# Mutating a nanobody against tubulin-specific chaperone A

The starting design is a nanobody (VHH) that lies against helices of tubulin-specific chaperone A from Trichonephila, using both its framework and its CDR3 loop. All structures and outcomes here are computed predictions, not measurements.

Target sequence: MDAETAKALRGRAKAALTGTKNFIEKDEQIFNNNNISNKLEKLELIYTEFDQADAALPFESSEMEEFEAKYYETKAKLQNILENLSVRTNVYMIIQMCF

Starting nanobody: QVQLQESGGGLVQAGGSLRLSCAGSGRTVSTYDMAWFRQAPGKEREFVSSILWDVDETVYRDSVKGRFTIARDNAANAVYLQMNSLKPEDTAVYYCAAADDYGPFDYWGQGTQVTVSS

A model of the two together, with the target as the first chain:
Amino acid sequence: MDAETAKALRGRAKAALTGTKNFIEKDEQIFNNNNISNKLEKLELIYTEFDQADAALPFESSEMEEFEAKYYETKAKLQNILENLSVRTNVYMIIQMCF
Amino acid sequence: QVQLQESGGGLVQAGGSLRLSCAGSGRTVSTYDMAWFRQAPGKEREFVSSILWDVDETVYRDSVKGRFTIARDNAANAVYLQMNSLKPEDTAVYYCAAADDYGPFDYWGQGTQVTVSS
């Protein structure tokens, strides 16, 4: 990919990661298995797009260290929310209907 | 389930104009970041232009800035690319793309061919 495409895609991936963090931090946000699982899937696509775009730019301009720190923090928060939802759903025996 | 369909491609002489359209399903155009990419045969796909959902801001590739204009029509649930002063190097398949929930561009149309003859 050329440098202008890489800059555009890297910029979008950074904005997307910030948007995922904002989703987690909304006061009115209701979490469920569907929306947390969707965010985890999107987060992996965001990481892949960032990695490919950042690799196409000069090494001196790499932003991977800063991005990866925020990515792991955000992913851990999403995974923790999902685990808590899954435990709660198992107690109510709803998970068997979703497998 | 996001569906995007491009139209408006064709053959045009250098210096001419074309207007590409991208029709989206549901409320895609009003709630997603929309972009145009292009790919010439044997080349990598490249970014052309985008219009951001939350700030309605436009971004252009340097080589098209001043010649191309991206616009959104929320009532029609469509995004447009007005292409003026076309050059042979603009020849490509043009793709509409969408990014939801501040995600990556992971929804794509099938593309429309633009051919600029010298």

Numbering runs sequentially along each chain, with no antibody scheme. Framework Phe37 and Phe47 cover target Thr5, Ala8 and Leu9, while binder Glu44, Arg61 and Asp62 make polar contacts around the target's N-terminus. Target Arg12 meets Asp33 of CDR1, and Gly103 and Phe105 of CDR3. Also in CDR3, Asp100 and Asp101 pair with target Lys42 and Lys39, and Tyr102 and Pro104 rest on the helices.

## Step 1: leucine 52 to histidine, alanine 99 to tyrosine, tyrosine 102 to threonine

This variant is predicted to lose affinity, so the starting design remains the running best. Beforehand, Leu52 in CDR2 has no stable partner, binder Ala99 grazes target Arg12, and Tyr102 covers target Ala16 and Gly19. Such small residues leave a flat patch that may suit a ring better than threonine, but the variant cannot be placed reliably.

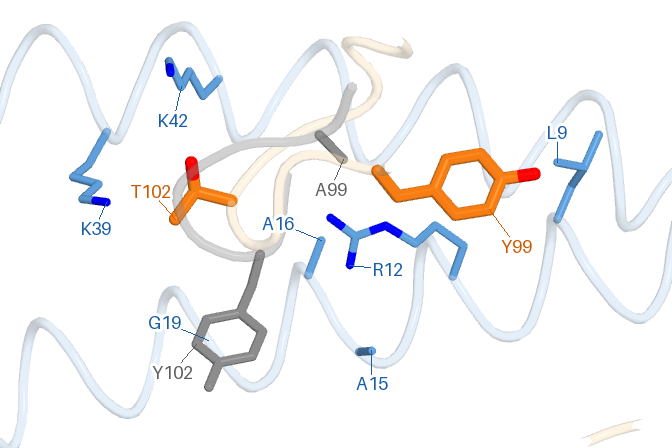
Tyrosine 102 to threonine and alanine 99 to tyrosine, old side chains gray and new orange, with target Arg12, Ala16 and Gly19 in blue. The close-ups each come from a single predicted structure, whose polar contacts are dashed; the text counts only contacts that most of the models share.

## Step 2: aspartate 100 to serine, aspartate 101 to serine, tyrosine 107 to phenylalanine

The binder with these CDR3 mutations is a stronger predicted hit and becomes the running best. Both serines give up salt bridges to target lysines. Ser100 instead hydrogen-bonds through its backbone to target Arg12, Ser101 skims that residue's helix, and Phe107 loses a faint contact with target Lys42.

Binder Asp106 pairs with that lysine in the new design, Ala99 presses against target Arg12, and Tyr102 lies on target Gly19 and Lys39. A less acidic loop may settle better, though no single mutation can take the credit.

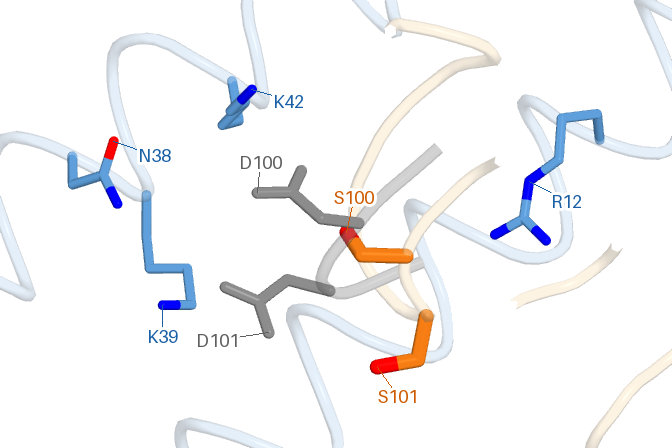
Aspartates 100 and 101 to serine, with target Arg12, Lys39 and Lys42.

## Step 3: alanine 99 to asparagine, glycine 103 to glutamate

With these mutations present, the binder's hold is expected to loosen. The pose changes: binder position 99 trades packing on target Arg12 for a hydrogen bond to target Glu49. Position 103 loses its backbone bond to the arginine and only brushes target Leu45. The new bond apparently does not repay those losses.

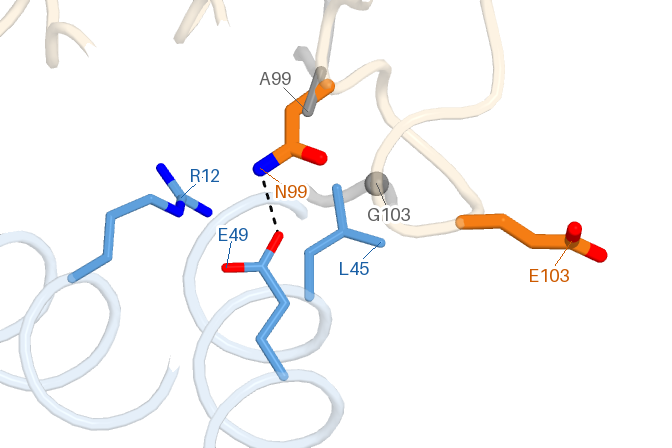
Alanine 99 to asparagine and glycine 103 to glutamate, with target Arg12, Leu45 and Glu49.

## Step 4: glutamate 57 to isoleucine, serine 100 to arginine

The prediction flags a possible large affinity loss for this pair. No dependable pose emerges. Glu57 in CDR2 has no lasting contact to lose, whereas binder Ser100 bonds to target Arg12. An arginine here could be repelled by that positive charge.

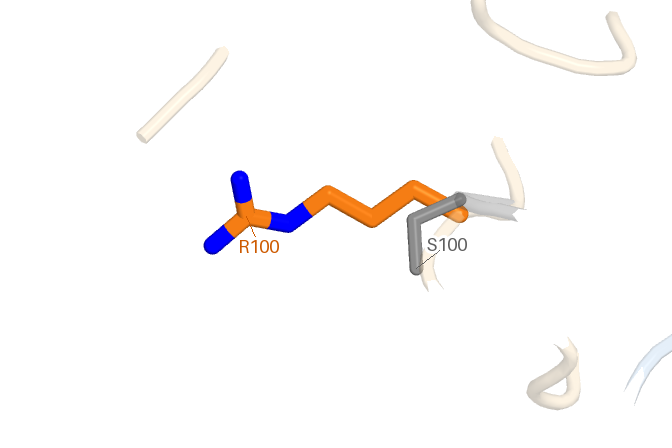
Serine 100 to arginine, with no target residue near enough to draw.

## Step 5: serine 101 to leucine, aspartate 106 to phenylalanine

Relative to the running best, these mutations greatly weaken the modelled association. Binder Phe106 cannot keep the salt bridge to target Lys42, which Leu101 merely grazes. The pose shifts, adding framework contacts through Val59 and Arg61 but pulling Phe37 off target Leu9 and Ala99 off target Arg12. The lost charge pair may help anchor CDR3.

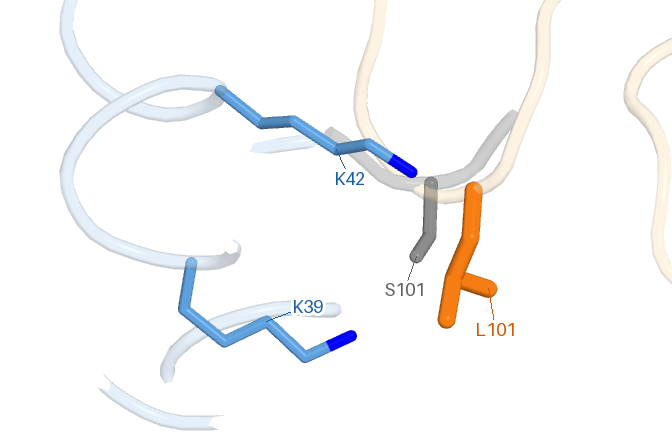
Serine 101 to leucine, with target Lys39 and Lys42.

## Step 6: aspartate 33 to histidine, serine 101 to arginine, tyrosine 102 to asparagine

This variant is predicted to lose much of its affinity. Its placement is uncertain, but it removes the acid paired with target Arg12, adds a positive charge nearby and deletes the ring lying on target Gly19 and Lys39. Any of these could contribute.

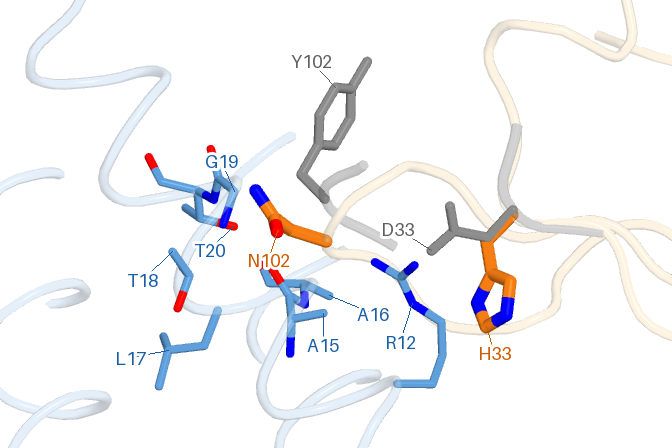
Tyrosine 102 to asparagine and aspartate 33 to histidine, with target Arg12, Ala16 and Gly19.

## Step 7: tyrosine 102 to valine, proline 104 to glutamine

The binder with Val102 and Gln104 is a far weaker predicted hit than the running best. It finds no convincing pose. Valine lacks tyrosine's reach, and glutamine puts a flexible polar chain where proline lightly meets target Leu45 and Ile46. Both packing and loop shape may suffer.

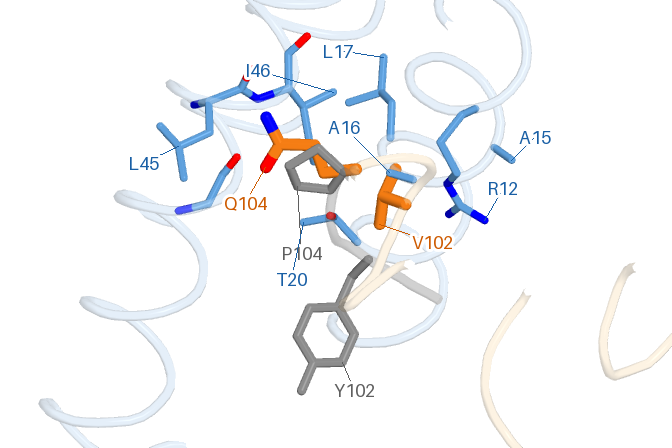
Tyrosine 102 to valine and proline 104 to glutamine, with target Ala16, Leu45 and Ile46.

## Step 8: serine 101 to leucine, aspartate 106 to tryptophan

Given these mutations, the binder's hold is expected to loosen sharply. As in step 5, an aromatic group replaces the acid facing target Lys42, this time without a reliable pose. Both variants also carry Leu101, so the acid's contribution cannot be separated out.

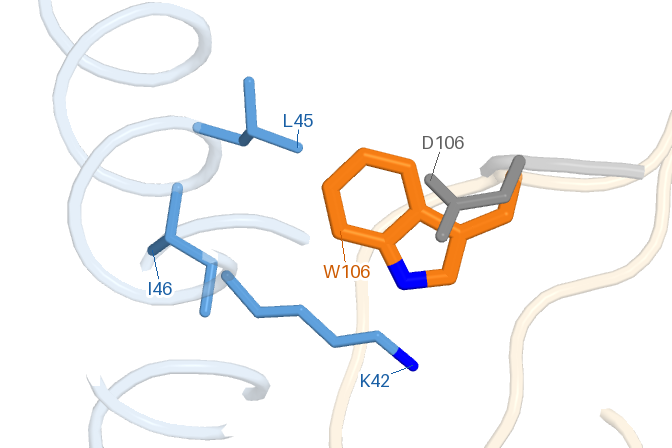
Aspartate 106 to tryptophan, with target Lys42, Leu45 and Ile46.

## Step 9: aspartate 33 to tyrosine, serine 100 to phenylalanine, serine 101 to asparagine

A possible steep affinity loss is the computed flag on this trio. All three binder positions adjoin target Arg12 in the running best. Removing the acid and enlarging each side chain could leave that arginine unpaired and crowded, although no trustworthy pose confirms it.

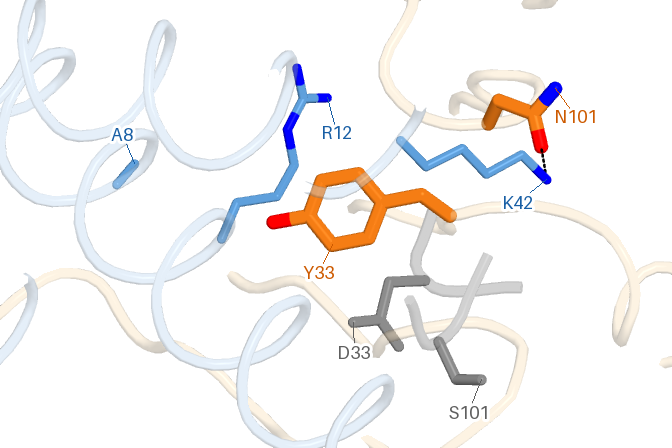
Aspartate 33 to tyrosine and serine 101 to asparagine, with target Ala8, Arg12 and Lys42.

## Step 10: aspartate 33 to glutamate, glycine 103 to serine

Compared with the running best, this pair greatly weakens the predicted association. Both original residues bond to target Arg12, and the variant has no settled placement. Glutamate keeps the charge but reaches farther, while serine narrows the backbone angles open to glycine. Geometry may therefore matter as much as charge.

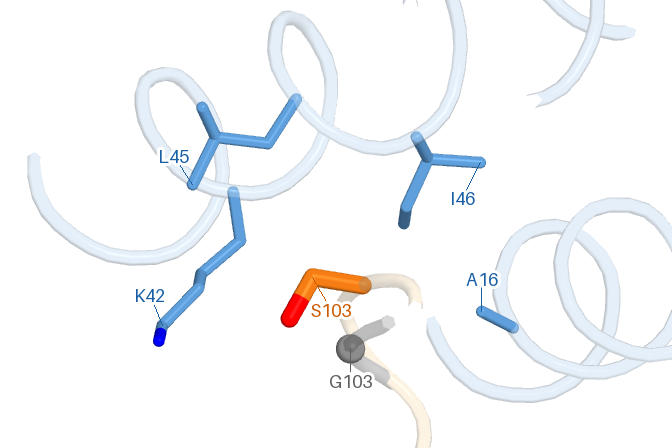
Glycine 103 to serine, with target Ala16, Lys42, Leu45 and Ile46.

## Step 11: serine 100 to phenylalanine, tyrosine 102 to valine, proline 104 to leucine

This more hydrophobic variant loses predicted affinity. In a shifted pose, binder Val102 sits against target Arg12, Ala13, Ile46 and Glu49, Leu104 meets target Leu45, and binder Phe47 and Leu52 gain packing. However, the backbone bonds from binder positions 100 and 62 disappear, as does the contact of Phe37 with target Leu9. The added packing seems insufficient compensation.

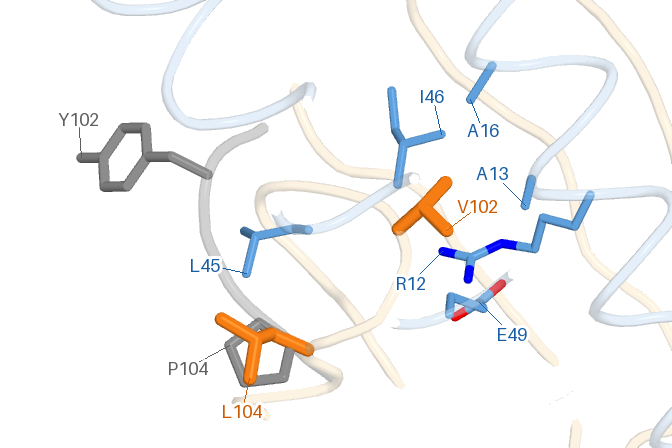
Tyrosine 102 to valine and proline 104 to leucine, with target Arg12, Leu45 and Ile46.

## Step 12: tyrosine 102 to aspartate, proline 104 to asparagine

The binder with Asp102 and Asn104 is modelled as a much weaker hit. No clear pose is found. Short polar side chains replace rings facing target Gly19, Leu45 and Ile46, and probably pay for shedding water against these nonpolar surfaces.

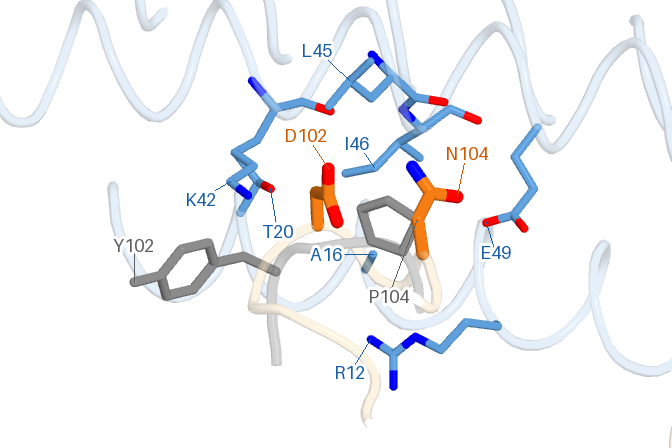
Tyrosine 102 to aspartate and proline 104 to asparagine, with target Ala16, Leu45 and Ile46.

## Step 13: serine 101 to proline, glycine 103 to proline

With both prolines present, the binder's grip is expected to stay about the same, and the running best is kept. The pose shifts so that Pro101 rests on target Leu45 and Pro103 on target Arg12 and Glu49. The arginine loses its bond to binder position 103 but gains contacts with binder Asp33 and Ser50. These gains may offset losses at framework Phe37 and Asp62.

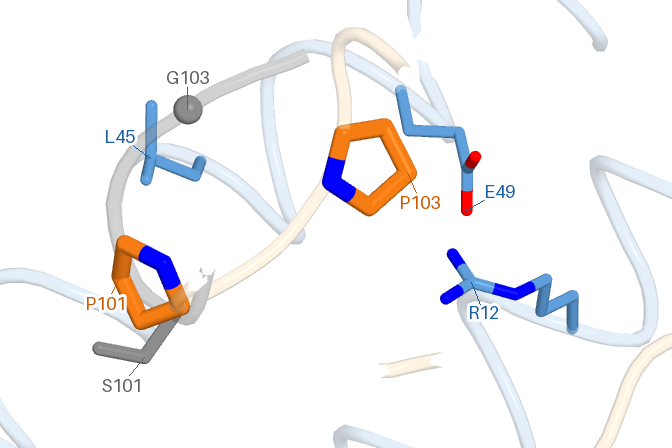
Serine 101 and glycine 103 to proline, with target Arg12, Leu45 and Glu49.

## Step 14: serine 101 to threonine, tyrosine 102 to serine, phenylalanine 105 to tyrosine

The computation flags a possible major drop in affinity here. Binder Ser102 lacks the packing ring, and Tyr105 adds a hydroxyl to the ring against target Arg12. Either could disturb the fit, as could the branched Thr101, but the pose is too uncertain to tell.

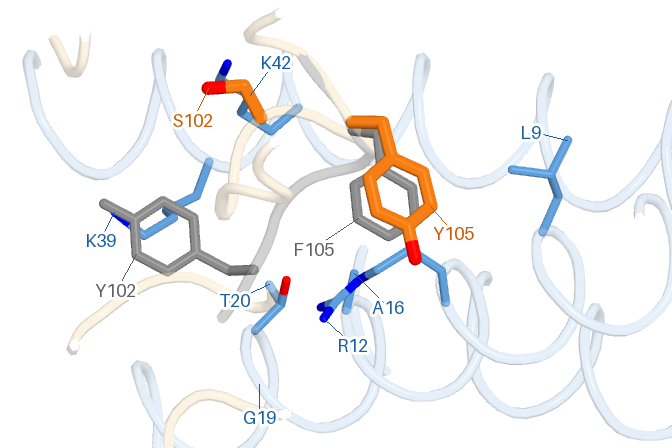
Tyrosine 102 to serine and phenylalanine 105 to tyrosine, with target Arg12, Gly19 and Lys39.

## Step 15: threonine 31 to asparagine, serine 100 to arginine, phenylalanine 107 to tyrosine

Against the running best, these mutations severely weaken the modelled association. Neither Thr31 in CDR1 nor Phe107 in CDR3 has a persistent target contact beforehand. As in step 4, a binder carrying Arg100 lacks a reliable pose, which fits charge repulsion without proving it.

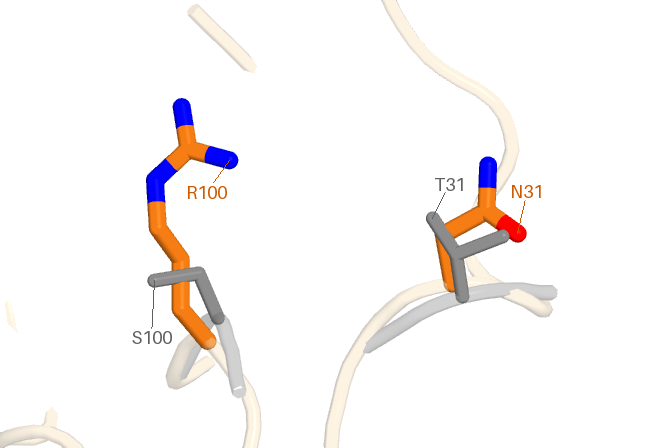
Serine 100 to arginine and threonine 31 to asparagine, with no target residue within drawing range.

## Step 16: serine 101 to glutamate, tyrosine 102 to leucine

The Glu101 and Leu102 variant is predicted to lose a great deal of affinity. Its position on the target is unresolved. Glutamate may fit poorly beside target Ala15 and Ala16, and leucine, though hydrophobic, offers no flat face to target Gly19.

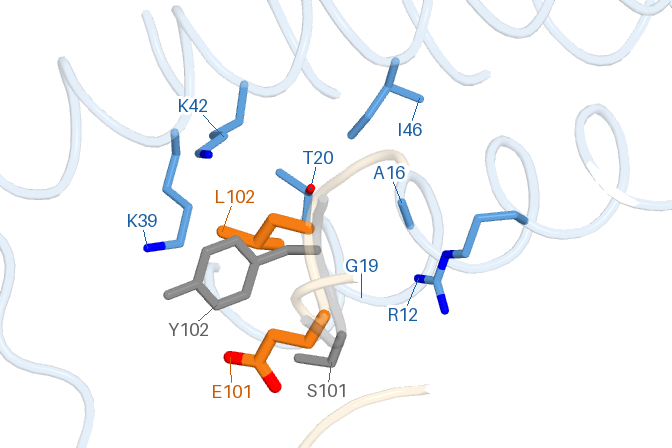
Serine 101 to glutamate and tyrosine 102 to leucine, with target Ala16, Gly19 and Lys39.

## Step 17: serine 101 to proline, phenylalanine 107 to tyrosine

With this pair in place, the binder's hold is expected to loosen greatly. Binder Pro101 skims target Ala15 and Ala16, Tyr107 brushes target Lys42, and Ala99 stops packing against target Arg12. These modest changes do not explain so large an effect. Comparison with step 13 suggests that the mutations accompanying Pro101 matter.

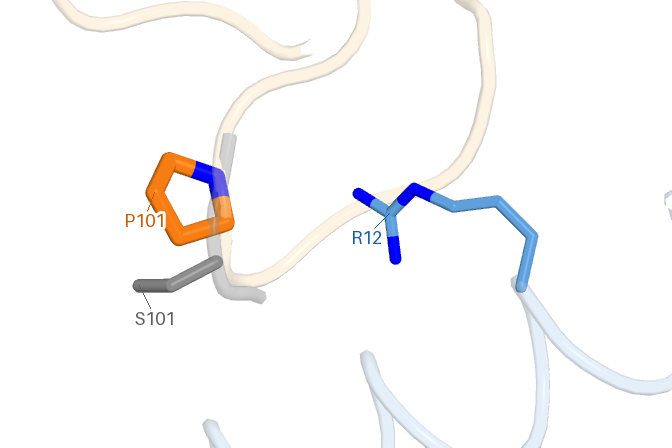
Serine 101 to proline, with target Arg12.

## Step 18: serine 100 to aspartate, aspartate 106 to glutamate

The prediction flags a possible large affinity gain, and this variant becomes the running best. Binder Asp100 keeps the backbone bond to target Arg12 and adds a salt bridge to target Lys42, which Glu106 also engages. Framework Arg61 gains a salt bridge to target Glu4 and a hydrogen bond to target Thr5.

Asp100 restores the starting residue among different neighbours. The longer glutamate may help both acids share the lysine, but neither mutation is tested alone.

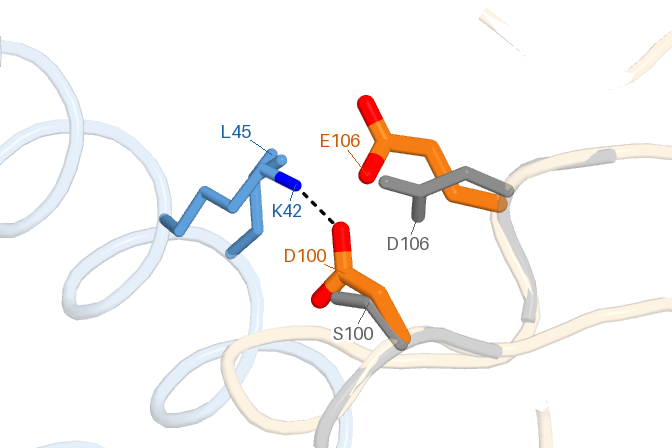
Serine 100 to aspartate and aspartate 106 to glutamate, with target Lys42 and Leu45.

## Step 19: threonine 58 to proline, serine 101 to alanine

Relative to the new running best, these mutations weaken the predicted association. Position 58 in CDR2 has no stable target contact either way, and binder Ala101 keeps serine's light contacts except with target Thr20. Binder Asp33 and Phe105 gain packing, while Arg61 loses its bond to target Thr5. Proline may strain the backbone, but the contacts offer no clear cause.

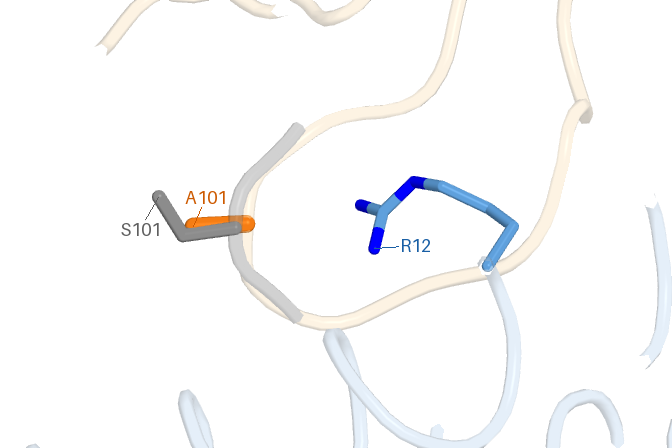
Serine 101 to alanine, with target Arg12.

## The final design and what the target wants

The overall best comes from step 18 and is predicted to bind far better than the start, with a confidently modelled interface. Its net mutations are aspartate 101 to serine, aspartate 106 to glutamate and tyrosine 107 to phenylalanine.

Final nanobody: QVQLQESGGGLVQAGGSLRLSCAGSGRTVSTYDMAWFRQAPGKEREFVSSILWDVDETVYRDSVKGRFTIARDNAANAVYLQMNSLKPEDTAVYYCAAADSYGPFEFWGQGTQVTVSS

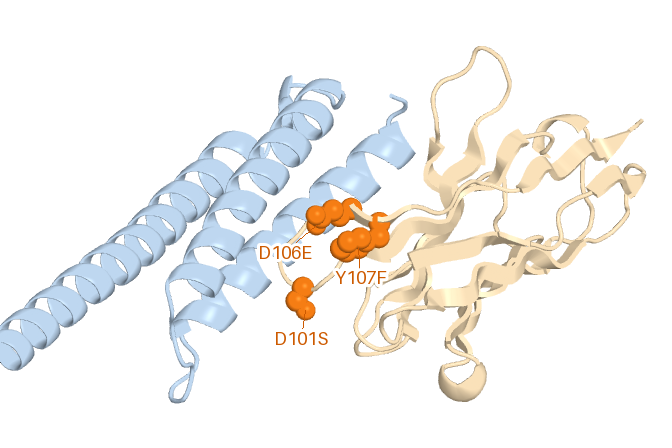
The final complex, target pale blue and binder pale orange, with side chains that differ from the start as orange spheres.

The predictions favor a binder organized around target Arg12 and Lys42. The arginine takes a short acid at binder position 33, packing from Ala99 and Phe105, and backbone bonds from positions 100 and 103. The lysine takes the binder acids Asp100 and Glu106.

They also favor a small serine at binder position 101, a tyrosine ring at 102 over target Gly19, Phe23 and Lys39, and proline at 104 against target Leu45, Ile46 and Glu49. Framework Phe37, Phe47, Glu44, Arg61 and Asp62 hold the target's N-terminal region, though no mutation tests them.

The predictions discourage arginine or phenylalanine at binder position 100, aromatics at 106, and replacing Asp33, Tyr102 or Pro104. Because every step combines mutations, these preferences are inferences about the combinations tried.